Substitutions in a minibinder against an Aerococcus transcobalamin-like protein

The target is the transcobalamin-like C-terminal domain-containing protein from Aerococcus.

Target sequence: MKKGLWKFFLGLLMIAGLGACQQNVKPQEDLTIQVYVDGKLLEDKSLPKEEVIGETLLDVMADHYELETDGHYIQAINGYREDPLAKRWWRYELNQESSDIPLDQVQIERGDQVVWKLDKIS

Starting binder sequence: SEEELREEMEKAADLIVEKAKEMGESAHKGHQLRIEIVDILEEAGLSDLMRRLAEDPEALEEFVERSVEKYKEKVGSEGMDPEAFAKILRSVFQ

Computed backbone of the complex, before any changes:
């Protein structure tokens, strides 16, 4: 049995389940951004689609957070800095899937959900 | 000693450059290369070197310059811009 595939399958089921449970709600068109540090939700924003559609994720993040960035990835959000030697990294999920696309190459589409996580990886 | 530090820096630079070459275009994304750098140096027993590079800006710059030189020699025109490689490398330790 493929345990890695099973966990990926569970994540997929959660996405499908969430969609099914909210079918009577108006389609989410605004960009949502959540920021977690060590599993604790610290920031939760909903930004009107009219203000963000077509902008890059980098520009949106820079407009709404204090960032340290190399222009492609983020090293700090609001003073929470990654710590590579402790294997603590910023990473993000786009629409519930892990993403490694440089932020300046991600154009925001309506209803996008972005989740940032700073915690120990591996 | 400085000679031991330099030897460790040469070993680390070789490991990083080889990893970047193996990753090909994936190394250009940066964040994945940064993660791999920490993992490969830790596996090679170079955690003390990594700590030294994070604490000593002069050692870090020497390391970055040497690593870029090796990167250019090994990867050549098929690789990323050497300055982009240097920036990625610094971001691991700063």
């Amino acid at each position: 049995m493929k345990k890695g595939l099973w966990k990926f399958f569970l994540g997929l089921l959660m996405i499908a389940g969430l969609g099914a449970c909210q079918q009577n709600v108006k389609p989410q068109e605004d960009l949502t951004i959540q920021v977690y540090v060590d599993g604790k939700l610290l920031e939760d924003k909903s930004l009107p689609k009219e203000e963000v559609i077509g902008e890059t994720l980098l520009d949106v993040m820079a407009d709404h957070y204090e960032l340290e960035t190399d222009g492609h990835y983020i090293q700090a959000i609001n003073g929470y800095r990654e710590d590579p030697l402790a294997k603590r990294w910023w990473r993000y999920e786009l629409n519930q899937e892990s993403s490694d696309i440089p932020l300046d190459q991600v154009q925001i589409e309506r209803g996008d959900q972005v989740v940032w996580k700073l915690d120990k990886i591996s | 000693s400085e000679e031991e530090l330099r030897e460790e820096m040469e070993k680390a630079a070789d490991l990083i450059v080889e990893k970047a070459k193996e990753m090909g275009e994936s190394a250009h994304k940066g964040h994945q290369l940064r993660i791999e750098i920490v993992d490969i140096l830790e596996e090679a027993g170079l955690s003390d070197l990594m700590r030294r590079l994070a604490e000593d800006p002069e050692a870090l710059e020497e390391f970055v310059e040497r690593s870029v030189e090796k990167y250019k020699e090994k990867v050549g025109s098929e690789g990323m811009d050497p300055e982009a490689f240097a920036k990625i490398l610094r971001s691991v330790f700063q």

All structures and effects on binding described here are a model's predictions, presumably reasonable estimates but not measurements.

The first variant made K29T in the starting binder, which served as the parent, the best design so far. This loop lysine had a backbone hydrogen bond to target Y73 and a salt bridge to target D100. Given K29T, the model expected essentially unaltered binding. Threonine rested against Y73 instead, and binder M50 lost contact with target L85. The lysine's polar contacts appeared dispensable, and the parent was kept.

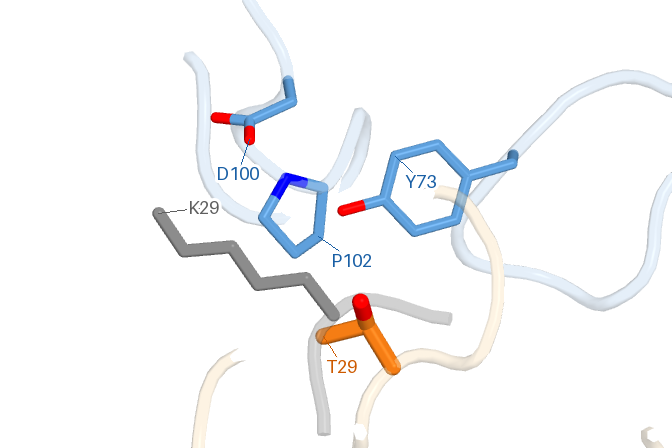
K29T near target Y73, D100 and P102, with the old side chain gray, the new one orange and target residues blue. In every panel, a dashed line is a polar contact in that particular model; the text goes by what most predictions agree on, which may be fewer bonds.

K72R/K87R changed binder lysines in helices 4 and 5, neither in steady contact with the target. The pair was predicted to make essentially no difference to binding. The arginines also formed no lasting contacts, as might be expected for charge-preserving changes outside the interface.

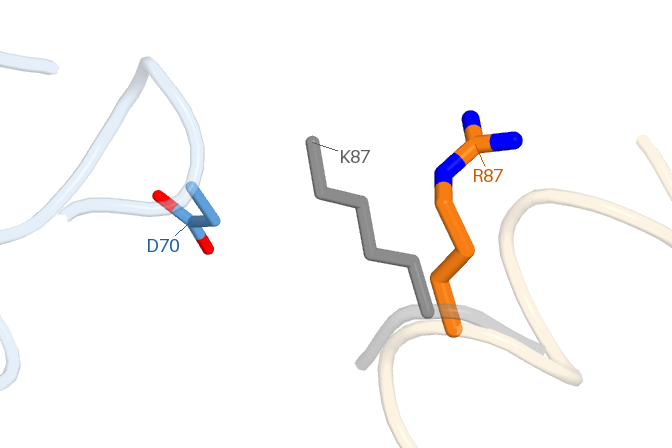
Binder substitution K87R, shown with target D70.

V38L/D39T altered helix 2, where V38 sat against target P84, K87 and W89, and D39 paired with target K87. Carrying both, the binder was predicted to interact far more weakly than the parent. The model could no longer place it reliably. Crowding by leucine, loss of the salt bridge, or both could have been responsible.

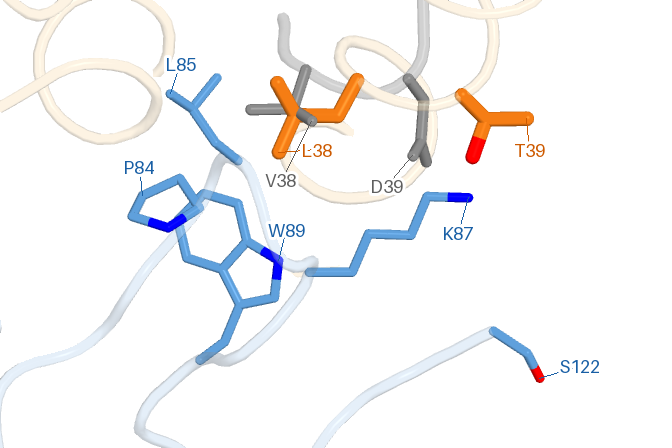
V38L/D39T with target P84, L85, K87, W89 and S122.

V92Y enlarged a helix 5 residue that only grazed target P84 and L85. The model expected diminished binding. Tyrosine leaned on P84, and binder A27, H28 and F93 gained contacts, but V38 lost target W89 and K29 lost its salt bridge. The bulky ring may have bought peripheral contacts at the expense of central ones.

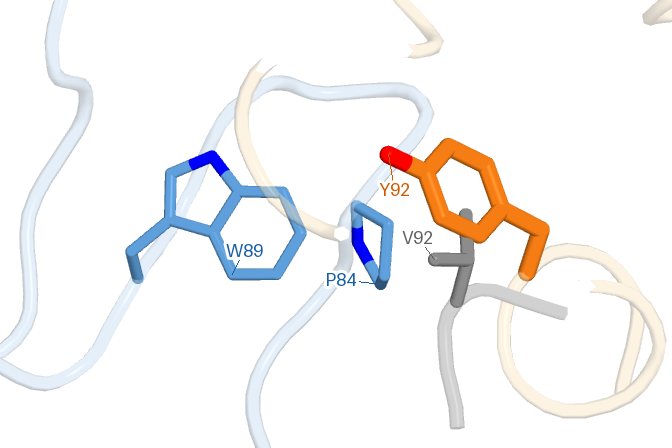
V92Y with target P84 and W89.

R34Q/D39I replaced two charged residues of helix 2. R34 had paired with target E82 and lain against W89, while D39 had paired with target K87. The combination was predicted to impair binding severely. No dependable arrangement of the complex emerged, plausibly because neither neutral replacement could form a salt bridge.

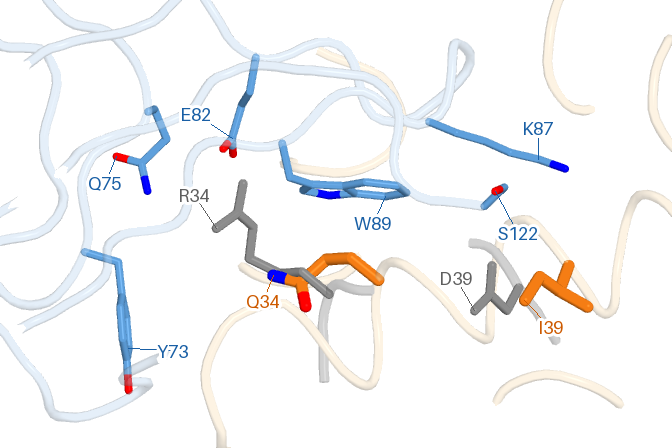
R34Q/D39I with target Y73, Q75, E82, K87, W89 and S122.

K29E/I35T changed the lysine that paired with target D100 and a helix 2 isoleucine resting on target W89. The modelled interaction was much weaker than the parent's. T35 still met W89, but E29 only brushed Y73. Charge repulsion near D100 and a poorer hydrophobic partner for W89 were both possible causes.

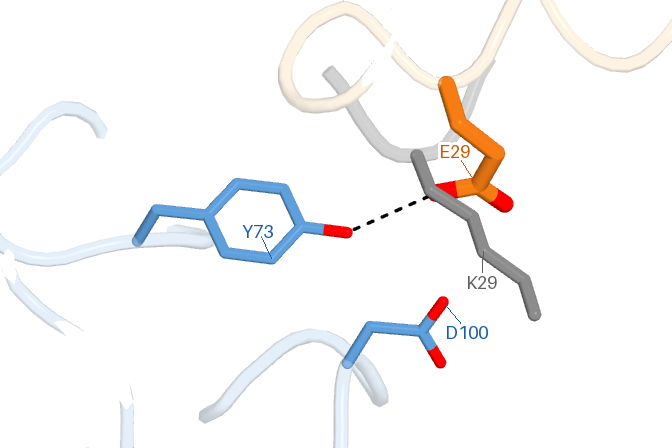
K29E with target Y73 and D100.

I35T was then made alone, again changing the residue against target W89. The model expected diminished binding. Threonine kept the contact, but being smaller and polar, it likely covered the indole ring less well. The larger loss in the preceding variant suggested that K29E had added a penalty of its own.

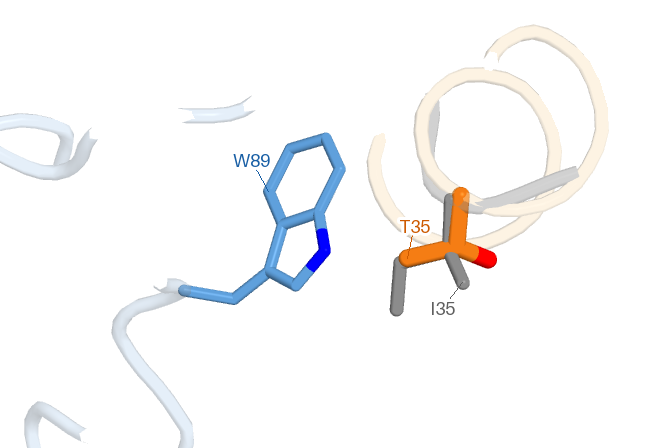
I35T with target W89.

E42D/I88L shortened a helix 2 glutamate that lay against target K87 and formed a salt bridge with it, and changed a helix 5 residue with no stable target contact. The pair was predicted to improve binding. D42 preserved both interactions, L88 stayed out of contact, and binder H31 gained contact with target W89. The binder may have seated more snugly, though neither substitution could be credited alone. This variant became the parent.

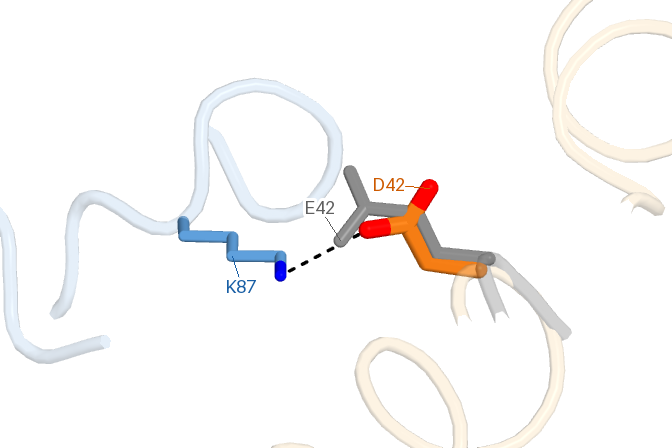
E42D with target K87.

G30M/F93W enlarged a helix 2 glycine whose backbone hydrogen-bonded to target Y73, and a helix 5 phenylalanine at the edge of target L85. The predicted interaction roughly matched the parent's. M30 lay against Y73 in place of the hydrogen bond, W93 remained marginal, and H31 lost target W89. Gains and losses may have cancelled, and neither substitution was kept.

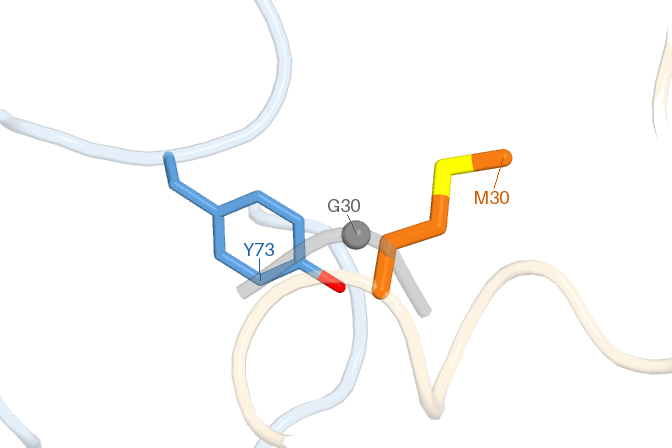
G30M with target Y73.

H31M/I35L changed two helix 2 residues touching target W89. H31 also contacted target Y73 and hydrogen-bonded to the backbone of W90. Given these substitutions, the model expected greatly diminished binding. L35 reached target W89 and I121, but M31 only skimmed Y73, W90 and D100. Loss of histidine's ring and hydrogen bond may have contributed, as may leucine's different branching.

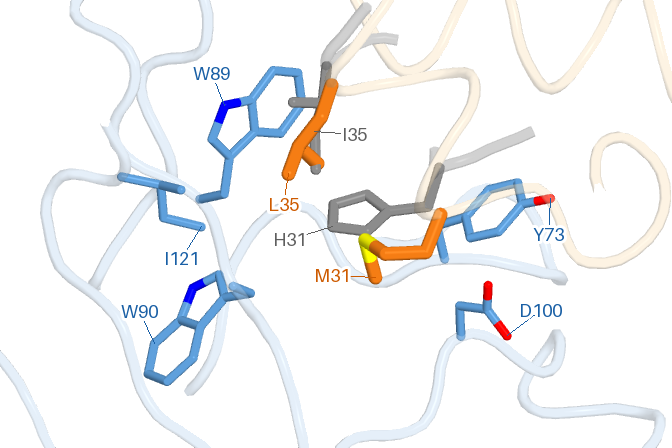
H31M/I35L with target Y73, W89, W90, D100 and I121.

I35L/D42R changed the binder's isoleucine on target W89 and its aspartate paired with target K87. Together they were predicted to impair binding heavily. The model found no trustworthy placement for the binder. Arginine facing lysine would turn attraction into repulsion, although I35L might have shared the blame.

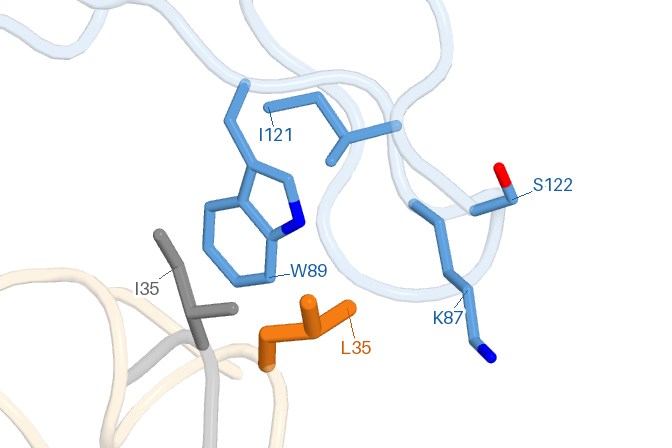
I35L with target K87, W89, I121 and S122.

V92I added one carbon to the binder valine that lightly touched target P84 and L85. Carrying it, the binder formed a stronger predicted interaction than the parent. I92 itself remained peripheral, but neighboring F93 now settled against L85. A modest, branched extension may have adjusted helix 5 without the disturbance seen with tyrosine. This variant became the parent, carrying E42D/I88L/V92I.

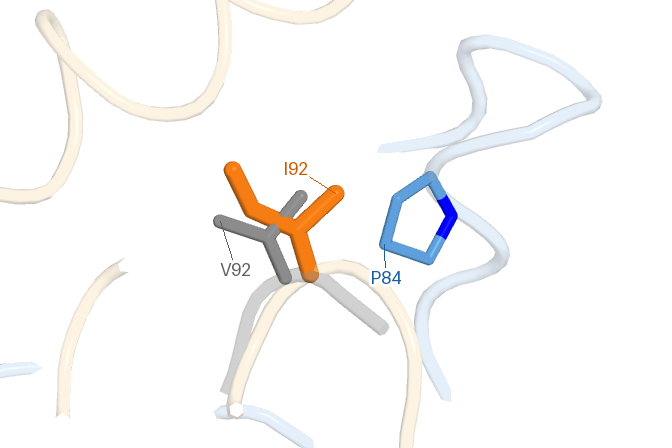
V92I with target P84.

H31D/D42E replaced the histidine that engaged target Y73, W89 and W90, and lengthened the aspartate at target K87. The model expected sharply diminished binding. D31 retained only Y73, while E42 kept the salt bridge but lost the close packing. Hydrogen bonds from binder K29 to target Y73 and from D39 to target S122 did not compensate. Since the starting binder had tolerated E42, H31D was the likelier cause, though it was not isolated.

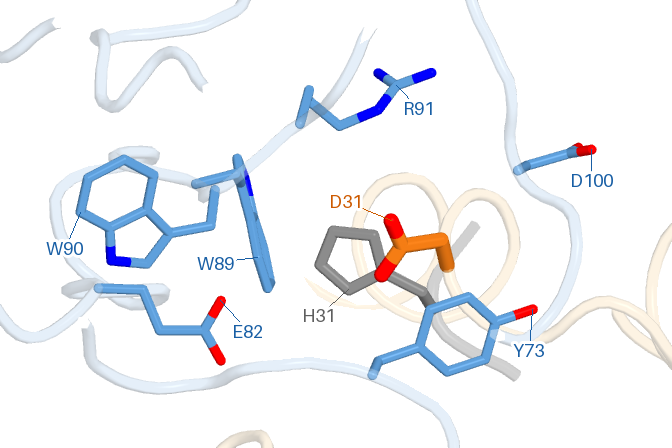
H31D with target Y73, E82, W89, W90, R91 and D100.

R34T changed only the arginine that paired with target E82 and lay along W89. It was predicted to impair binding. Threonine still touched W89, and binder H31 picked up a hydrogen bond to E82, but this apparently could not replace the salt bridge made by a long, positive side chain.

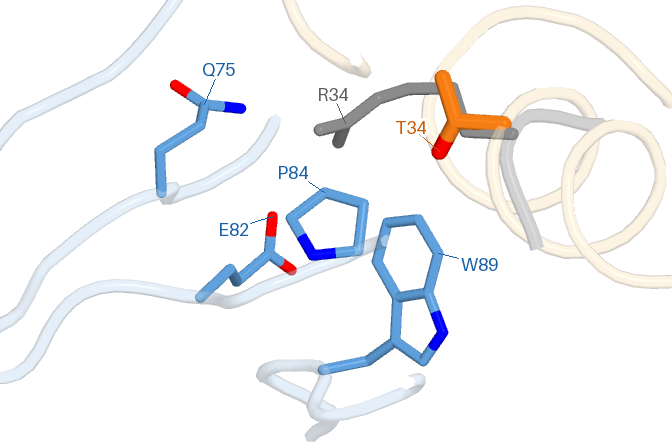
R34T with target Q75, E82, P84 and W89.

K29Y/V38A replaced the lysine paired with target D100 and the valine nestled among target P84, K87 and W89. The modelled interaction was weaker than the parent's. Y29 rested against D100, and A38 reached only W89. Binder D39 lost its salt bridge and F93 lost target L85, although Q94 gained a backbone hydrogen bond to target R81. Alanine may have underfilled the site, but the tyrosine's effect could not be separated.

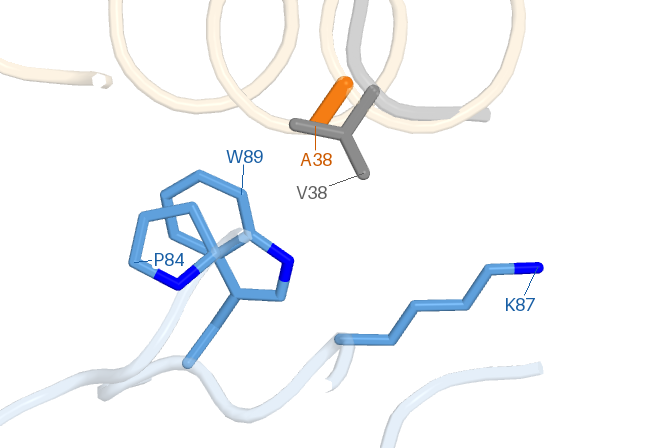
V38A with target P84, K87 and W89.

H31M/S91K changed the histidine contacting target Y73, W89 and W90, along with a helix 5 serine just within reach of target E82. The model expected diminished binding. M31 lay against target Y73 and Y92, and K91 met target D70. These contacts seemingly did not make up for losing the histidine's hydrogen bond and its contact with W89.

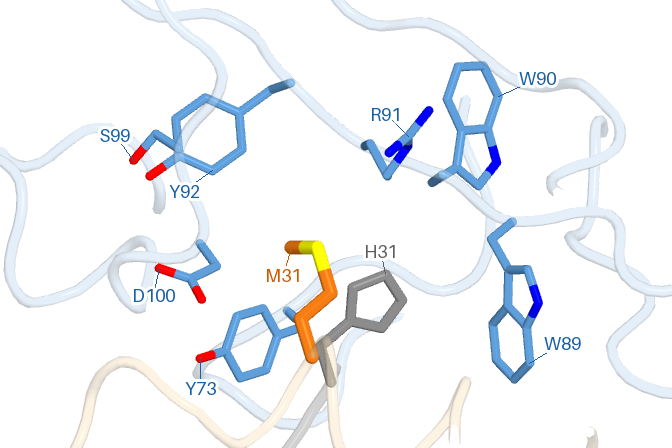
H31M with target Y73, W89, W90, R91, Y92, S99 and D100.

H31V/I35F replaced the same histidine and the isoleucine on target W89. The pair was predicted to impair binding. V31 touched target Y73 and D100, and F35 touched W89 and I121. The binder shifted, bringing its R34 against target Y73 and its K87 against target D70 and H72. The new position may have fitted less well, and it lacked the hydrogen bond from position 31 to W90.

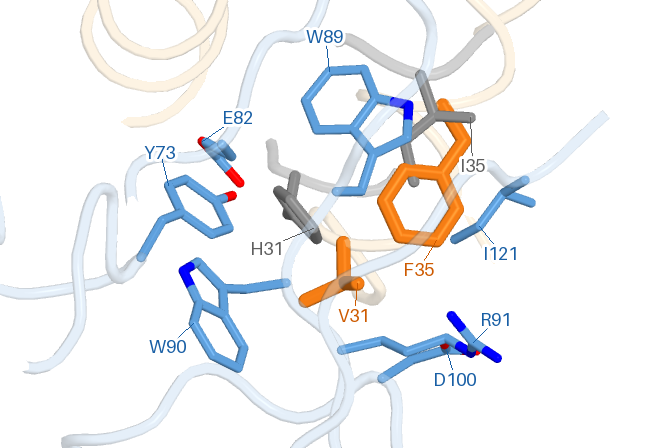
H31V/I35F with target Y73, E82, W89, W90, R91, D100 and I121.

I92M/F93E altered helix 5, where I92 bordered target P84 and L85, and F93 rested on L85. Carrying both, the binder had a far weaker predicted interaction than the parent. M92 only grazed P84, and E93 made no lasting contact. A charged side chain likely suited this hydrophobic patch poorly, and the pair may also have disturbed the binder's own packing.

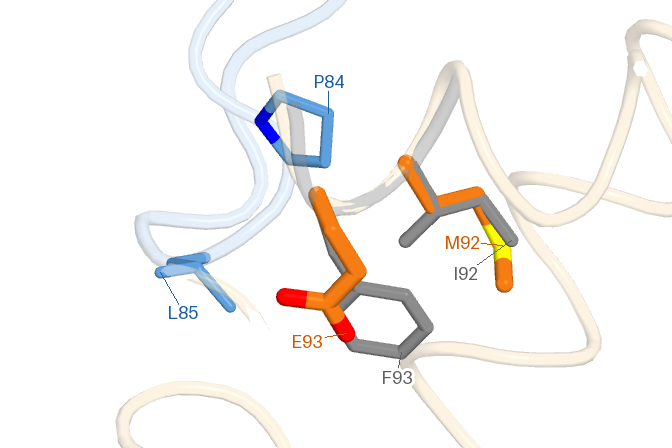
I92M/F93E with target P84 and L85.

R51K changed a helix 3 arginine that made only glancing contact with target L85. The model expected about the same binding. Lysine kept the charge and the marginal contact, which probably explained the tie, and the parent was retained.

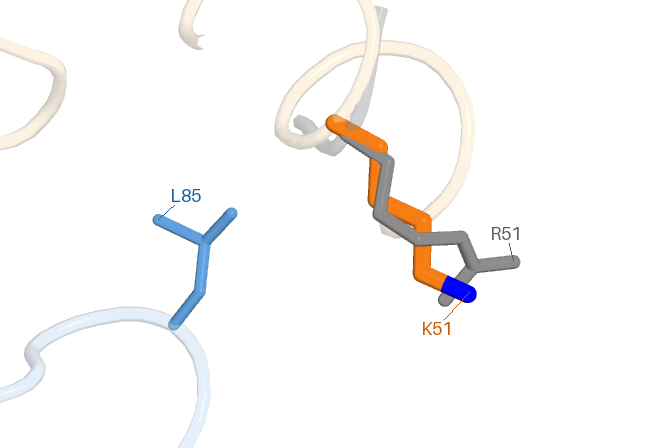
R51K with target L85.

The best design overall carried E42D/I88L/V92I and was predicted to bind far better than the starting binder, with a confidently modelled interface.

Final binder sequence: SEEELREEMEKAADLIVEKAKEMGESAHKGHQLRIEIVDILDEAGLSDLMRRLAEDPEALEEFVERSVEKYKEKVGSEGMDPEAFAKLLRSIFQ

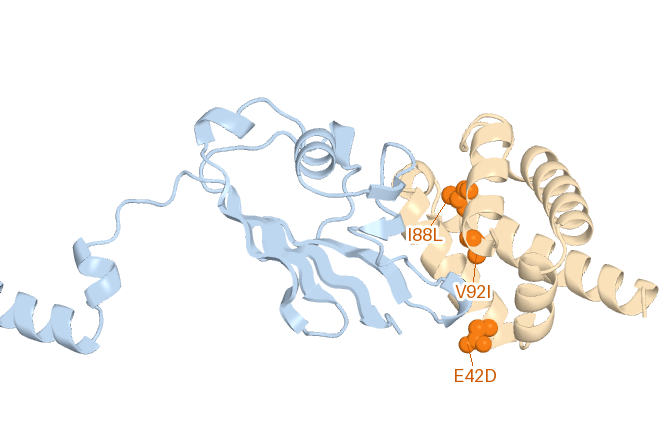
The final complex, with the target pale blue, the binder pale orange and side chains that differ from the start as orange spheres.

Against this target, the predictions favor a binder whose helix 2 surrounds target W89 with closely fitting side chains. They favor histidine at 31, which also meets target Y73 and hydrogen-bonds to the W90 backbone, isoleucine at 35, and valine at 38, which also reaches target P84 and K87. Around these, they favor complementary charges: binder R34 for target E82, and D39 and D42 for target K87. Binder K29 pairs with target D100, though threonine is tolerated there. In helix 5, they favor isoleucine at 92 and an aromatic residue at 93 beside target L85, with L88 retained as the companion of D42.

The predictions argue against a small polar residue at 34 or 35 and against tyrosine at 92. With less certainty, because these changes came in pairs, they also discourage replacing H31, resizing V38, neutralizing D39, reversing the charge at 29 or 42, and placing an acid at 93. The predicted gains came from conservative substitutions that preserved the central contacts.